Side-chain swaps in an antibody Fv against a NifU family protein

The site on this NifU family protein, from a Deltaproteobacteria bacterium, posed a mixed chemical problem. Its helices presented a nonpolar surface (Val32, Leu36, Met70, Val75, Val79) bordered by acidic Asp39 and Glu69 and basic Arg73 and Arg74. A binder had to cover the hydrophobic groups without stranding the charges. All structures and outcomes here were predicted by a model, and none was measured.

Target: MSSSVRDGPDGINAQQASRPDPAQVRAALDRVRPGLLADGGNVELASICPDGTVRLSLQGECSRCPAVEMTVRRVIEPVLRALVPGITAIVIG

Starting Fv: VH: EVQLQESGPGLVKPSQSLSLTCTVTGYPRSVFISWNWLRQLPGNKLEWMGYIDVFGITYYNPSLKRRISITRDTSKNQFFLQLNSVTTEDTATYYCARMSFSRYGTMDYWGQGTSVTVSS VL: DIQMTQTTSSLSASLGDRVTISCRASQDIRDLLNWYQQKPDGTVKLLIYYAKKLRSGVPSRFSGSGSGTDYSLTISNLDQDDIATYFCQQLYSDPDTFGGGTKLEIK

The predicted pose of the binder on its target:
Amino acid sequence: MSSSVRDGPDGINAQQASRPDPAQVRAALDRVRPGLLADGGNVELASICPDGTVRLSLQGECSRCPAVEMTVRRVIEPVLRALVPGITAIVIG
Amino acid sequence: EVQLQESGPGLVKPSQSLSLTCTVTGYPRSVFISWNWLRQLPGNKLEWMGYIDVFGITYYNPSLKRRISITRDTSKNQFFLQLNSVTTEDTATYYCARMSFSRYGTMDYWGQGTSVTVSS
Amino acid sequence: DIQMTQTTSSLSASLGDRVTISCRASQDIRDLLNWYQQKPDGTVKLLIYYAKKLRSGVPSRFSGSGSGTDYSLTISNLDQDDIATYFCQQLYSDPDTFGGGTKLEIK
């Protein structure tokens, strides 16, 4: 995806049309949140980059642990990709 | 207290489909569960075949090249393996297993295994 | 795919011995490694997860060690119930992969 994007709410192009909708991302995160809360953690949307990268903030004990990558890969990412169009990558941070 | 049990035919002819059922008793307490199929090929070669999770999302080992389908019937606490176009190289002991994960991943409960032979 | 290697396929020891079973990954797997016991009847049980963490109910004579690419399972004070094949599993990258197993026999 190109990084050159027009600023402004009335600018429309193919890259902007394929970009993840923050409301859809938050709704998808709500599907996994009860399980995370039960384990003493949480997840929030940090940002969505123009290229479709979704940045997440994991909260609680696991935010920097190597096992967090497995939680993202096997728990969070599949739900996001199933429910939210336009995601190119999912990263913590 | 979670128990898994594989069932299905022990003999399948080449080019046909292999269909197995895993019946689960003792319901899990966590939403971070996936229901997995594995097989043990000759020479102790354990292969992870794929899973279906509590959201109905599947992942399949690329080595099975779209021959595999995993589905579930939550009303009966069952999930299923279908492996299409089998050859004698699909002869193995097949296991179903629960993966439990949130912070760490573990295959903490396994079925007893069911032997499947593919021969004419 | 990450290759998991258990170079010792069979190991023989006496009751009361301490044995170490090795597992090597083809790349750093950041401790995302589990150990399983497969009894002769085919039943499989989890022993160790996250390289070193003991599953509840598993005797403390089982322990895991290692990091990076090199991991080990140690069984102290061998008991008749320890006759089994032991497998390591990496969960760092999809698909999960297993070592070829180490069969333990007690003389």

Binder residues are marked VH or VL, and unmarked residues belong to the target. Numbering is sequential along each chain and follows no antibody scheme. The starting Fv served as the first lead.

Design 1. VH I33K+S100G replaced CDR-H1 and CDR-H3 residues that had no steady target contact. The design underperformed the current lead in silico. VH Lys33 formed a salt bridge with Asp39, but the pose shifted and VH Phe32 left Leu36 and Val75. The new ion pair may not have repaid that lost packing.

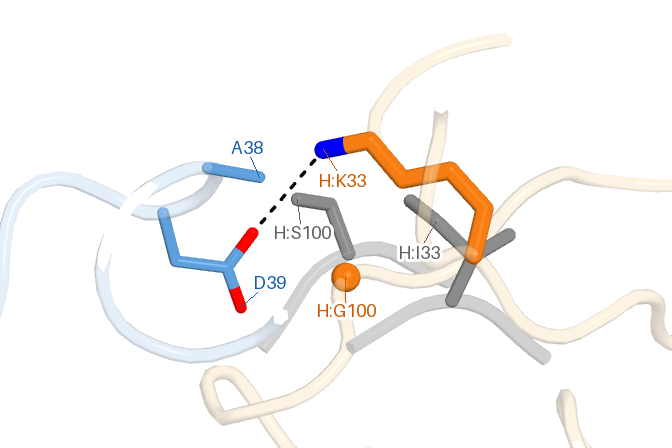
VH I33K+S100G near Ala38 and Asp39, with the old binder laid onto the new pose (old side chains gray, new ones orange, target residues blue). These views use one predicted model apiece and draw its polar contacts as dashes; the text goes by what most predictions agree on, which may be fewer bonds.

Design 2. VH S102L was paired with VL Y92W. VH Ser102 had hydrogen-bonded to Asp39, and VL Tyr92 to Arg73 through the backbone. The score was essentially unchanged. VH Leu102 rested against Asp39, while VL Trp92 kept the backbone bond and reached Glu69. The serine's bond appeared replaceable.

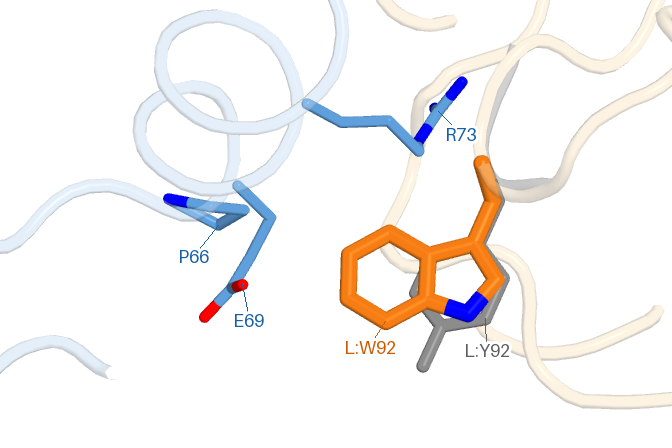
VL Y92W with Pro66, Glu69 and Arg73.

Design 3. VH F32G+Y104N removed two aromatic rings, the first lying on Gly35, Leu36 and Val75 and the second on Ala67. The result was inferior by the score. VH Asn104 still met Ala67, but VH Gly32 made no steady contact. Uncovering the nonpolar patch was the likelier cost.

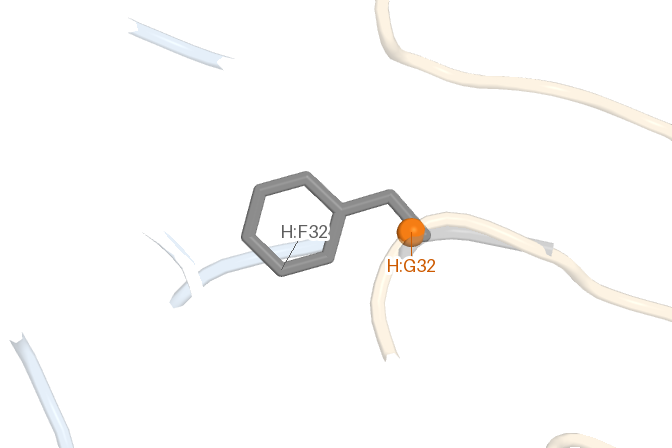
VH F32G, with the old binder laid onto the new pose and no target residue close enough to draw.

Design 4. VH V31L+Y104L changed the residues against Gly35 and Ala67, respectively. It tied with the current lead. VH Leu31 moved to Pro34, VH Leu104 stayed on Ala67, and VH Phe101 lost Met70. Contact with the small alanine apparently needed no ring.

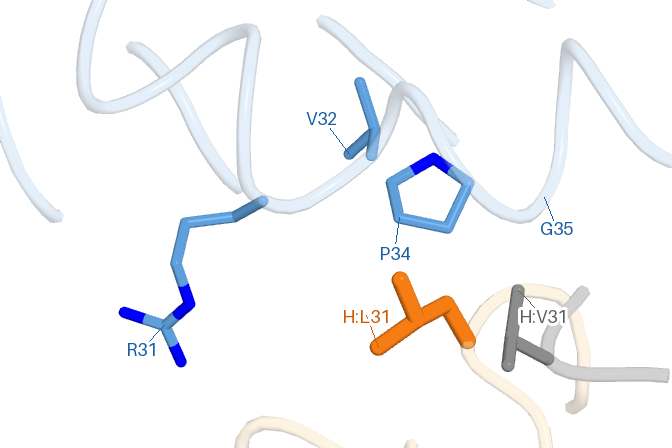
VH V31L with Arg31, Val32, Pro34 and Gly35.

Design 5. VH S102F+R103K altered the CDR-H3 residues that hydrogen-bonded to Asp39 and formed a salt bridge with Glu61, respectively. Performance in silico stayed level. Both new residues lay against Asp39, VH Lys103 adding a backbone hydrogen bond, and VL Leu32 gained Met70. These contacts may have offset the missing Glu61 bridge.

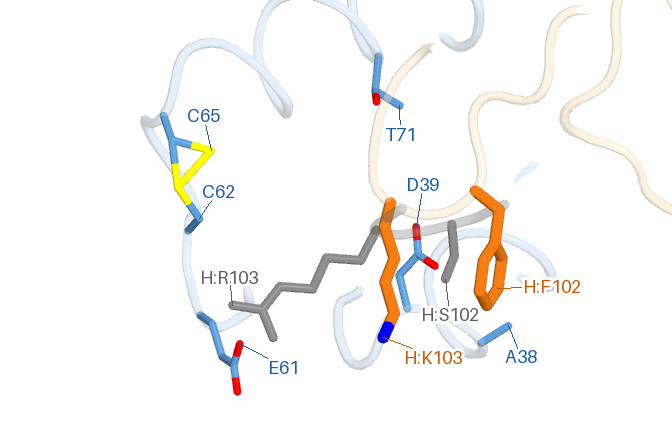
VH S102F+R103K with Ala38, Asp39, Glu61, Cys62, Cys65 and Thr71.

Design 6. VH R103T+VL L91A shortened the partner of Glu61 and a CDR-L3 leucine that covered Met70 and made a backbone bond to Arg73. The pair underperformed in silico. VH Thr103 had no steady contact, VL Ala91 kept only the backbone bond, and framework VH Trp48 left Arg74. Nothing replaced these contacts, though no single loss could be blamed.

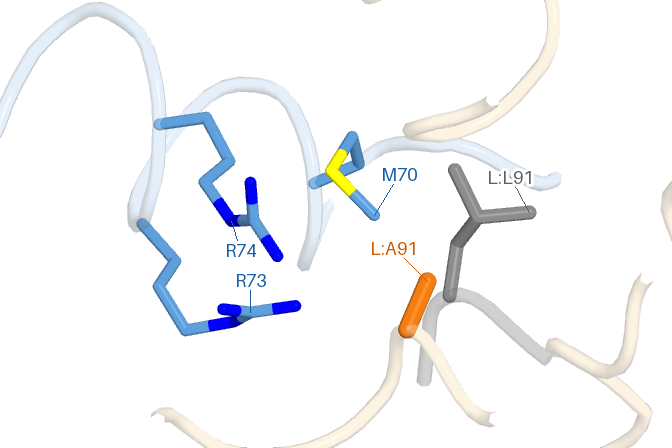
VL L91A with Met70, Arg73 and Arg74.

Design 7. VL L91F+D94P changed that leucine and an aspartate that formed salt bridges with Arg73 and Arg74. By the score, it was inferior to the current lead. VL Phe91 met Met70 and Arg74, and its backbone bond moved to Arg74. VL Pro94 merely rested on Arg74, and VL Tyr92 lost its bond to Arg73. Removing a negative charge beside two arginines plausibly outweighed the added packing.

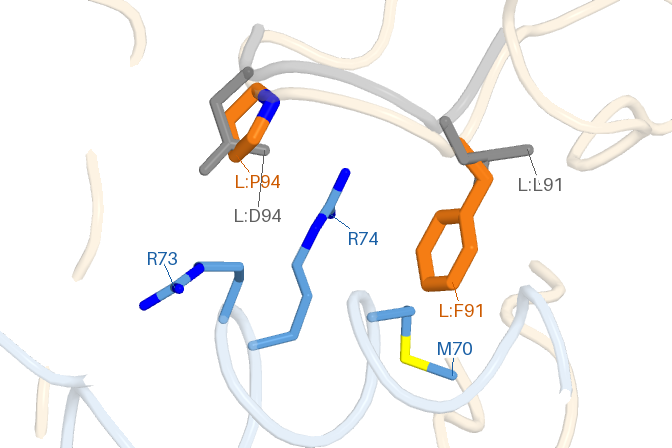
VL L91F+D94P with Met70, Arg73 and Arg74.

Design 8. VL L91G+D94N revisited the same contacts with Met70 and the arginine pair. This design also underperformed in silico. Both new residues only grazed the target, and the distant VH Arg103 bridge to Glu61 disappeared. Asparagine resembles aspartate in shape but is neutral, again suggesting a role for charge, although glycine could have loosened the loop.

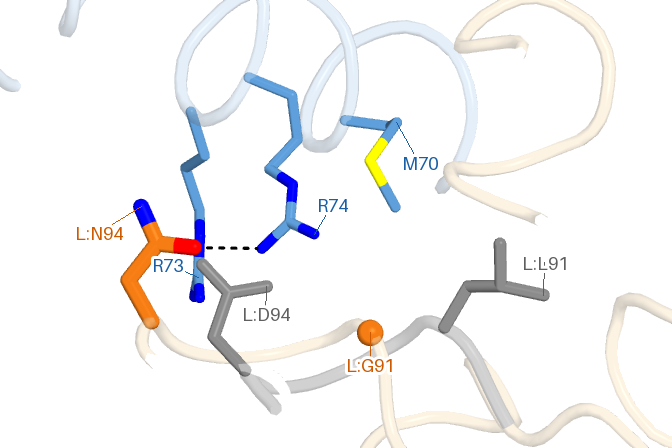
VL L91G+D94N with Met70, Arg73 and Arg74.

Design 9. VH V31L+VL Y92I replaced the valine on Gly35 and the tyrosine bonded to Arg73. The score did not separate it from the current lead. VH Leu31 brushed Pro34 and Gly35, and VL Ile92 preserved the bond, as might be expected of one made by the backbone.

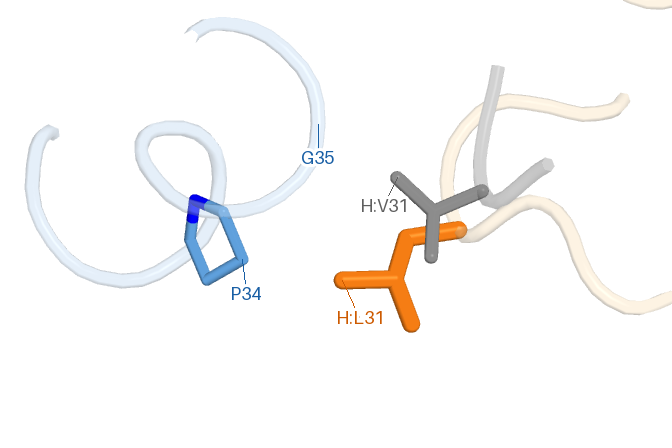
VH V31L with Pro34 and Gly35.

Design 10. VH I57L+G105D changed a CDR-H2 residue on Pro78, Val79 and Ala82 and a glycine that skimmed Met70. The outcome was comparable to the current lead. VH Leu57 kept all three partners, while VH Asp105 found none. The pose shifted, and new packing by VL Leu32 and VL Tyr50 around Met70 may have balanced the loss of the VL Asp94 bridge to Arg74.

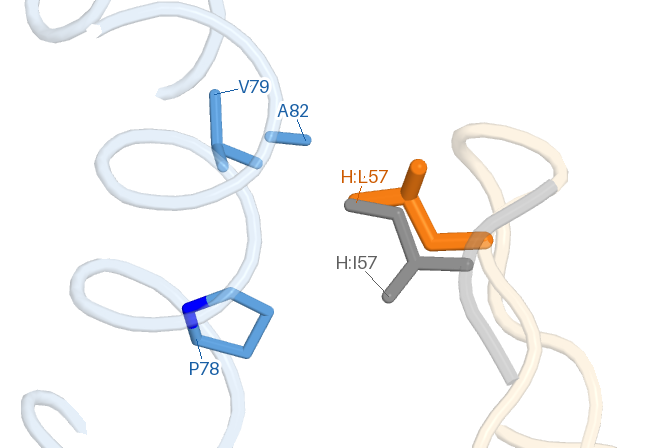
VH I57L with Pro78, Val79 and Ala82.

Design 11. VH F32S+VL L32I swapped the ring on Gly35, Leu36 and Val75 and the CDR-L1 leucine on Ala67. It proved inferior by the score. The complex could not be placed reliably, so no new contacts could be read. A small polar serine would be a poor cover for that patch, consistent with design 3.

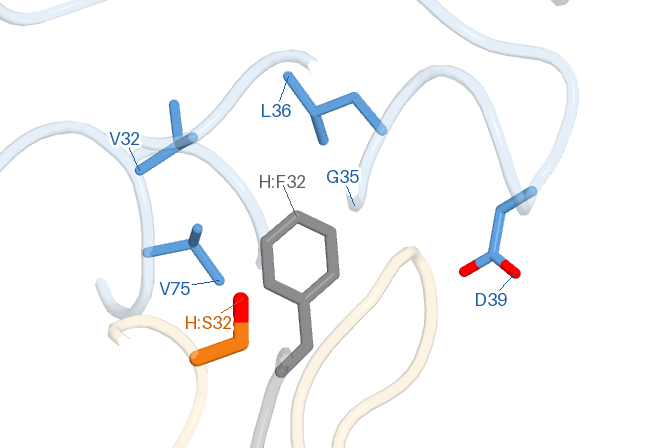
VH F32S with Val32, Gly35, Leu36, Asp39 and Val75.

Design 12. VH S34H+Y104R replaced a CDR-H1 serine with no steady contact and the tyrosine on Ala67. It outperformed the current lead in silico, and both swaps were carried forward. VH His34 lay against Arg74, which VH Trp48 left, and VH Arg104 spanned Cys62 and Ala67. VH Val31 and VH Phe32 took over Val32 from VH Phe55, VL Tyr50 gained Ala67, and VH Ile57 lost Pro78. The longer side chains may have extended coverage, but neither was tested alone.

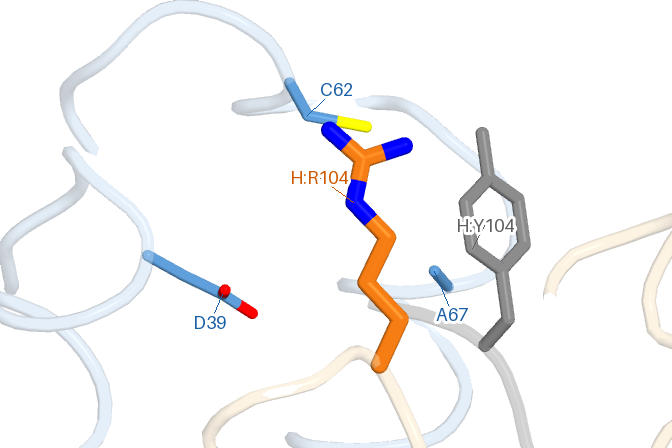
VH Y104R with Asp39, Cys62 and Ala67.

Design 13. VH V54F+VL Y92W enlarged a CDR-H2 residue with no steady contact and the tyrosine bonded to Arg73. The design underperformed by a wide margin in silico. VH Phe54 found no partner, and VL Trp92 traded the Arg73 bond for packing on Pro66. As the pose shifted, VH Phe32 lost Val75 and VH Phe101 lost Met70. Tryptophan had been tolerated in design 2, which implicated VH Phe54 or the changed background.

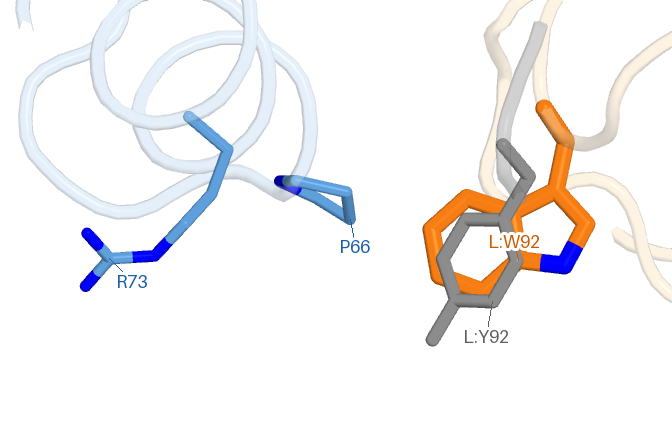
VL Y92W with Pro66 and Arg73.

Design 14. VH F32Y+VL Y92L added a hydroxyl to the ring now on Val32, Gly35 and Val75, and again replaced the tyrosine bonded to Arg73. The result was far inferior by the score, and no reliable pose emerged. Because design 9 had tolerated an aliphatic residue at VL 92, a hydroxyl forced against nonpolar surface was the more plausible cause.

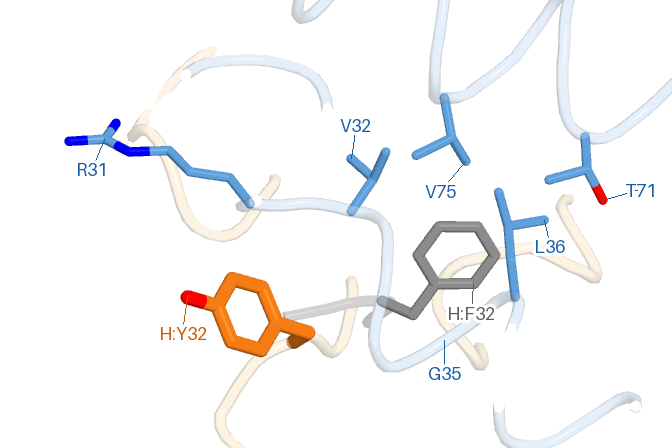
VH F32Y, laid onto the earlier design's pose, with Arg31, Val32, Gly35, Leu36, Thr71 and Val75.

Design 15. VH F55V+VL L91S shrank a phenylalanine on Val79 and the leucine on Met70, whose backbone now bonded to Arg74. It was far superior by the score and became the current lead, with both swaps retained. VH Val55 only brushed Arg31, but VH Ile57 gained Pro78 and Val79. VL Ser91 kept the backbone bond, and VL Asp94 settled against Arg74 while giving up its bridge to Arg73. Less bulk may have let neighboring residues seat better. Small size at VL 91 was not a sufficient explanation, since the alanine and glycine designs had underperformed.

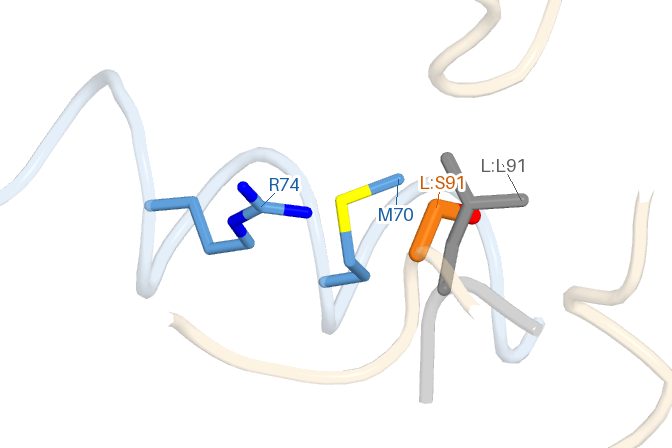
VL L91S with Met70 and Arg74.

Design 16. VH I33K+S100G was applied to the new lead, in which neither old residue had a steady contact. It underperformed heavily in silico and gave no dependable pose. Together with design 1, this suggested that one or both residues supported the shape of the loops.

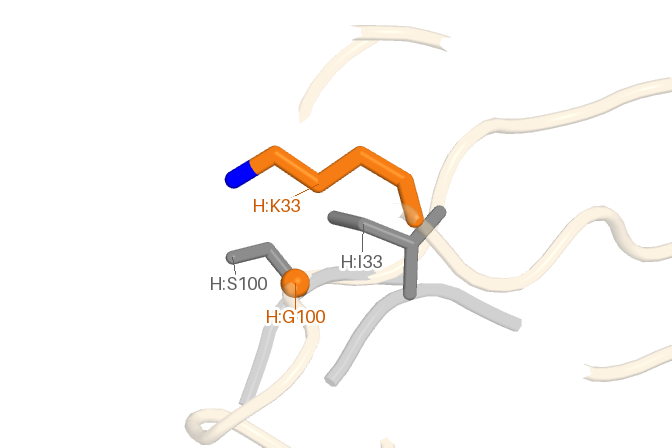
VH I33K+S100G, laid onto the earlier design's pose, with no target residue close enough to draw.

Design 17. VL L32F+D94N changed the leucine on Pro66, Ala67 and Met70 and the aspartate paired with Arg74. By the score, it was far inferior. VL Phe32 kept the same partners, though VL Tyr50 lost Ala67, and VL Asn94 offered Arg74 a hydrogen bond in place of the salt bridge. Lost charge was a likely contributor, as in designs 7 and 8.

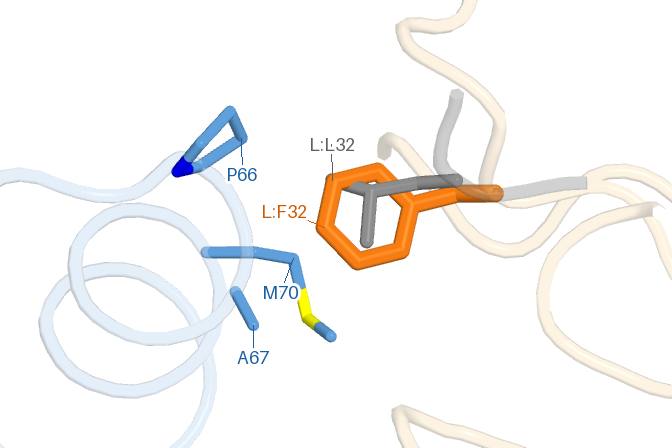
VL L32F with Pro66, Ala67 and Met70.

Design 15 was the best overall, carrying VH S34H+F55V+Y104R and VL L91S. It far outperformed the starting Fv in silico, and its interface was predicted with confidence.

Final Fv: VH: EVQLQESGPGLVKPSQSLSLTCTVTGYPRSVFIHWNWLRQLPGNKLEWMGYIDVVGITYYNPSLKRRISITRDTSKNQFFLQLNSVTTEDTATYYCARMSFSRRGTMDYWGQGTSVTVSS VL: DIQMTQTTSSLSASLGDRVTISCRASQDIRDLLNWYQQKPDGTVKLLIYYAKKLRSGVPSRFSGSGSGTDYSLTISNLDQDDIATYFCQQSYSDPDTFGGGTKLEIK

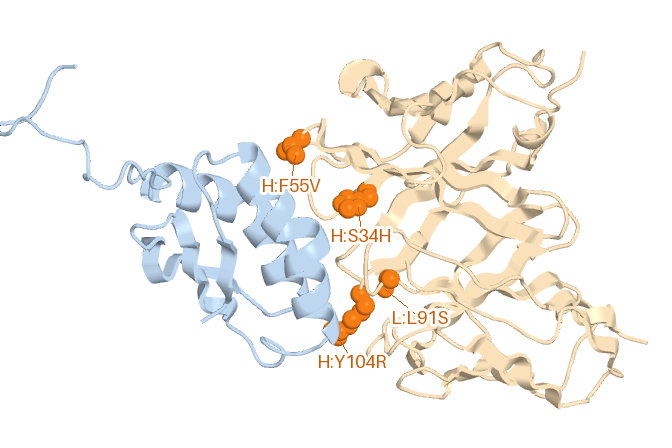
The final complex, with the target pale blue, the binder pale orange and side chains that differ from the start as orange spheres.

Although every swap was tested in a pair, the predictions favored a nonpolar center flanked by matched charges. The center called for phenylalanine at VH 32, covering Val32, Gly35, Leu36, Thr71 and Val75, beside the untested VH Phe101 on Met70, Arg74 and Val75. Aliphatic residues suited VH 57, on Pro78, Val79 and Ala82, and VL 32, on Pro66, Ala67 and Met70. Arg74 was best met by acidic VL Asp94 and VL Asp96, while VL Arg30 paired with Glu69 and the backbone at VL 91 and VL 92 bonded to Arg74 and Arg73. Histidine at VH 34 with arginine at VH 104 was favored, as was valine at VH 55 with serine at VL 91. The predictions argued against shrinking or hydroxylating VH Phe32, neutralizing VL Asp94, combining VH I33K with S100G, and, less certainly, adding bulk at VH 54.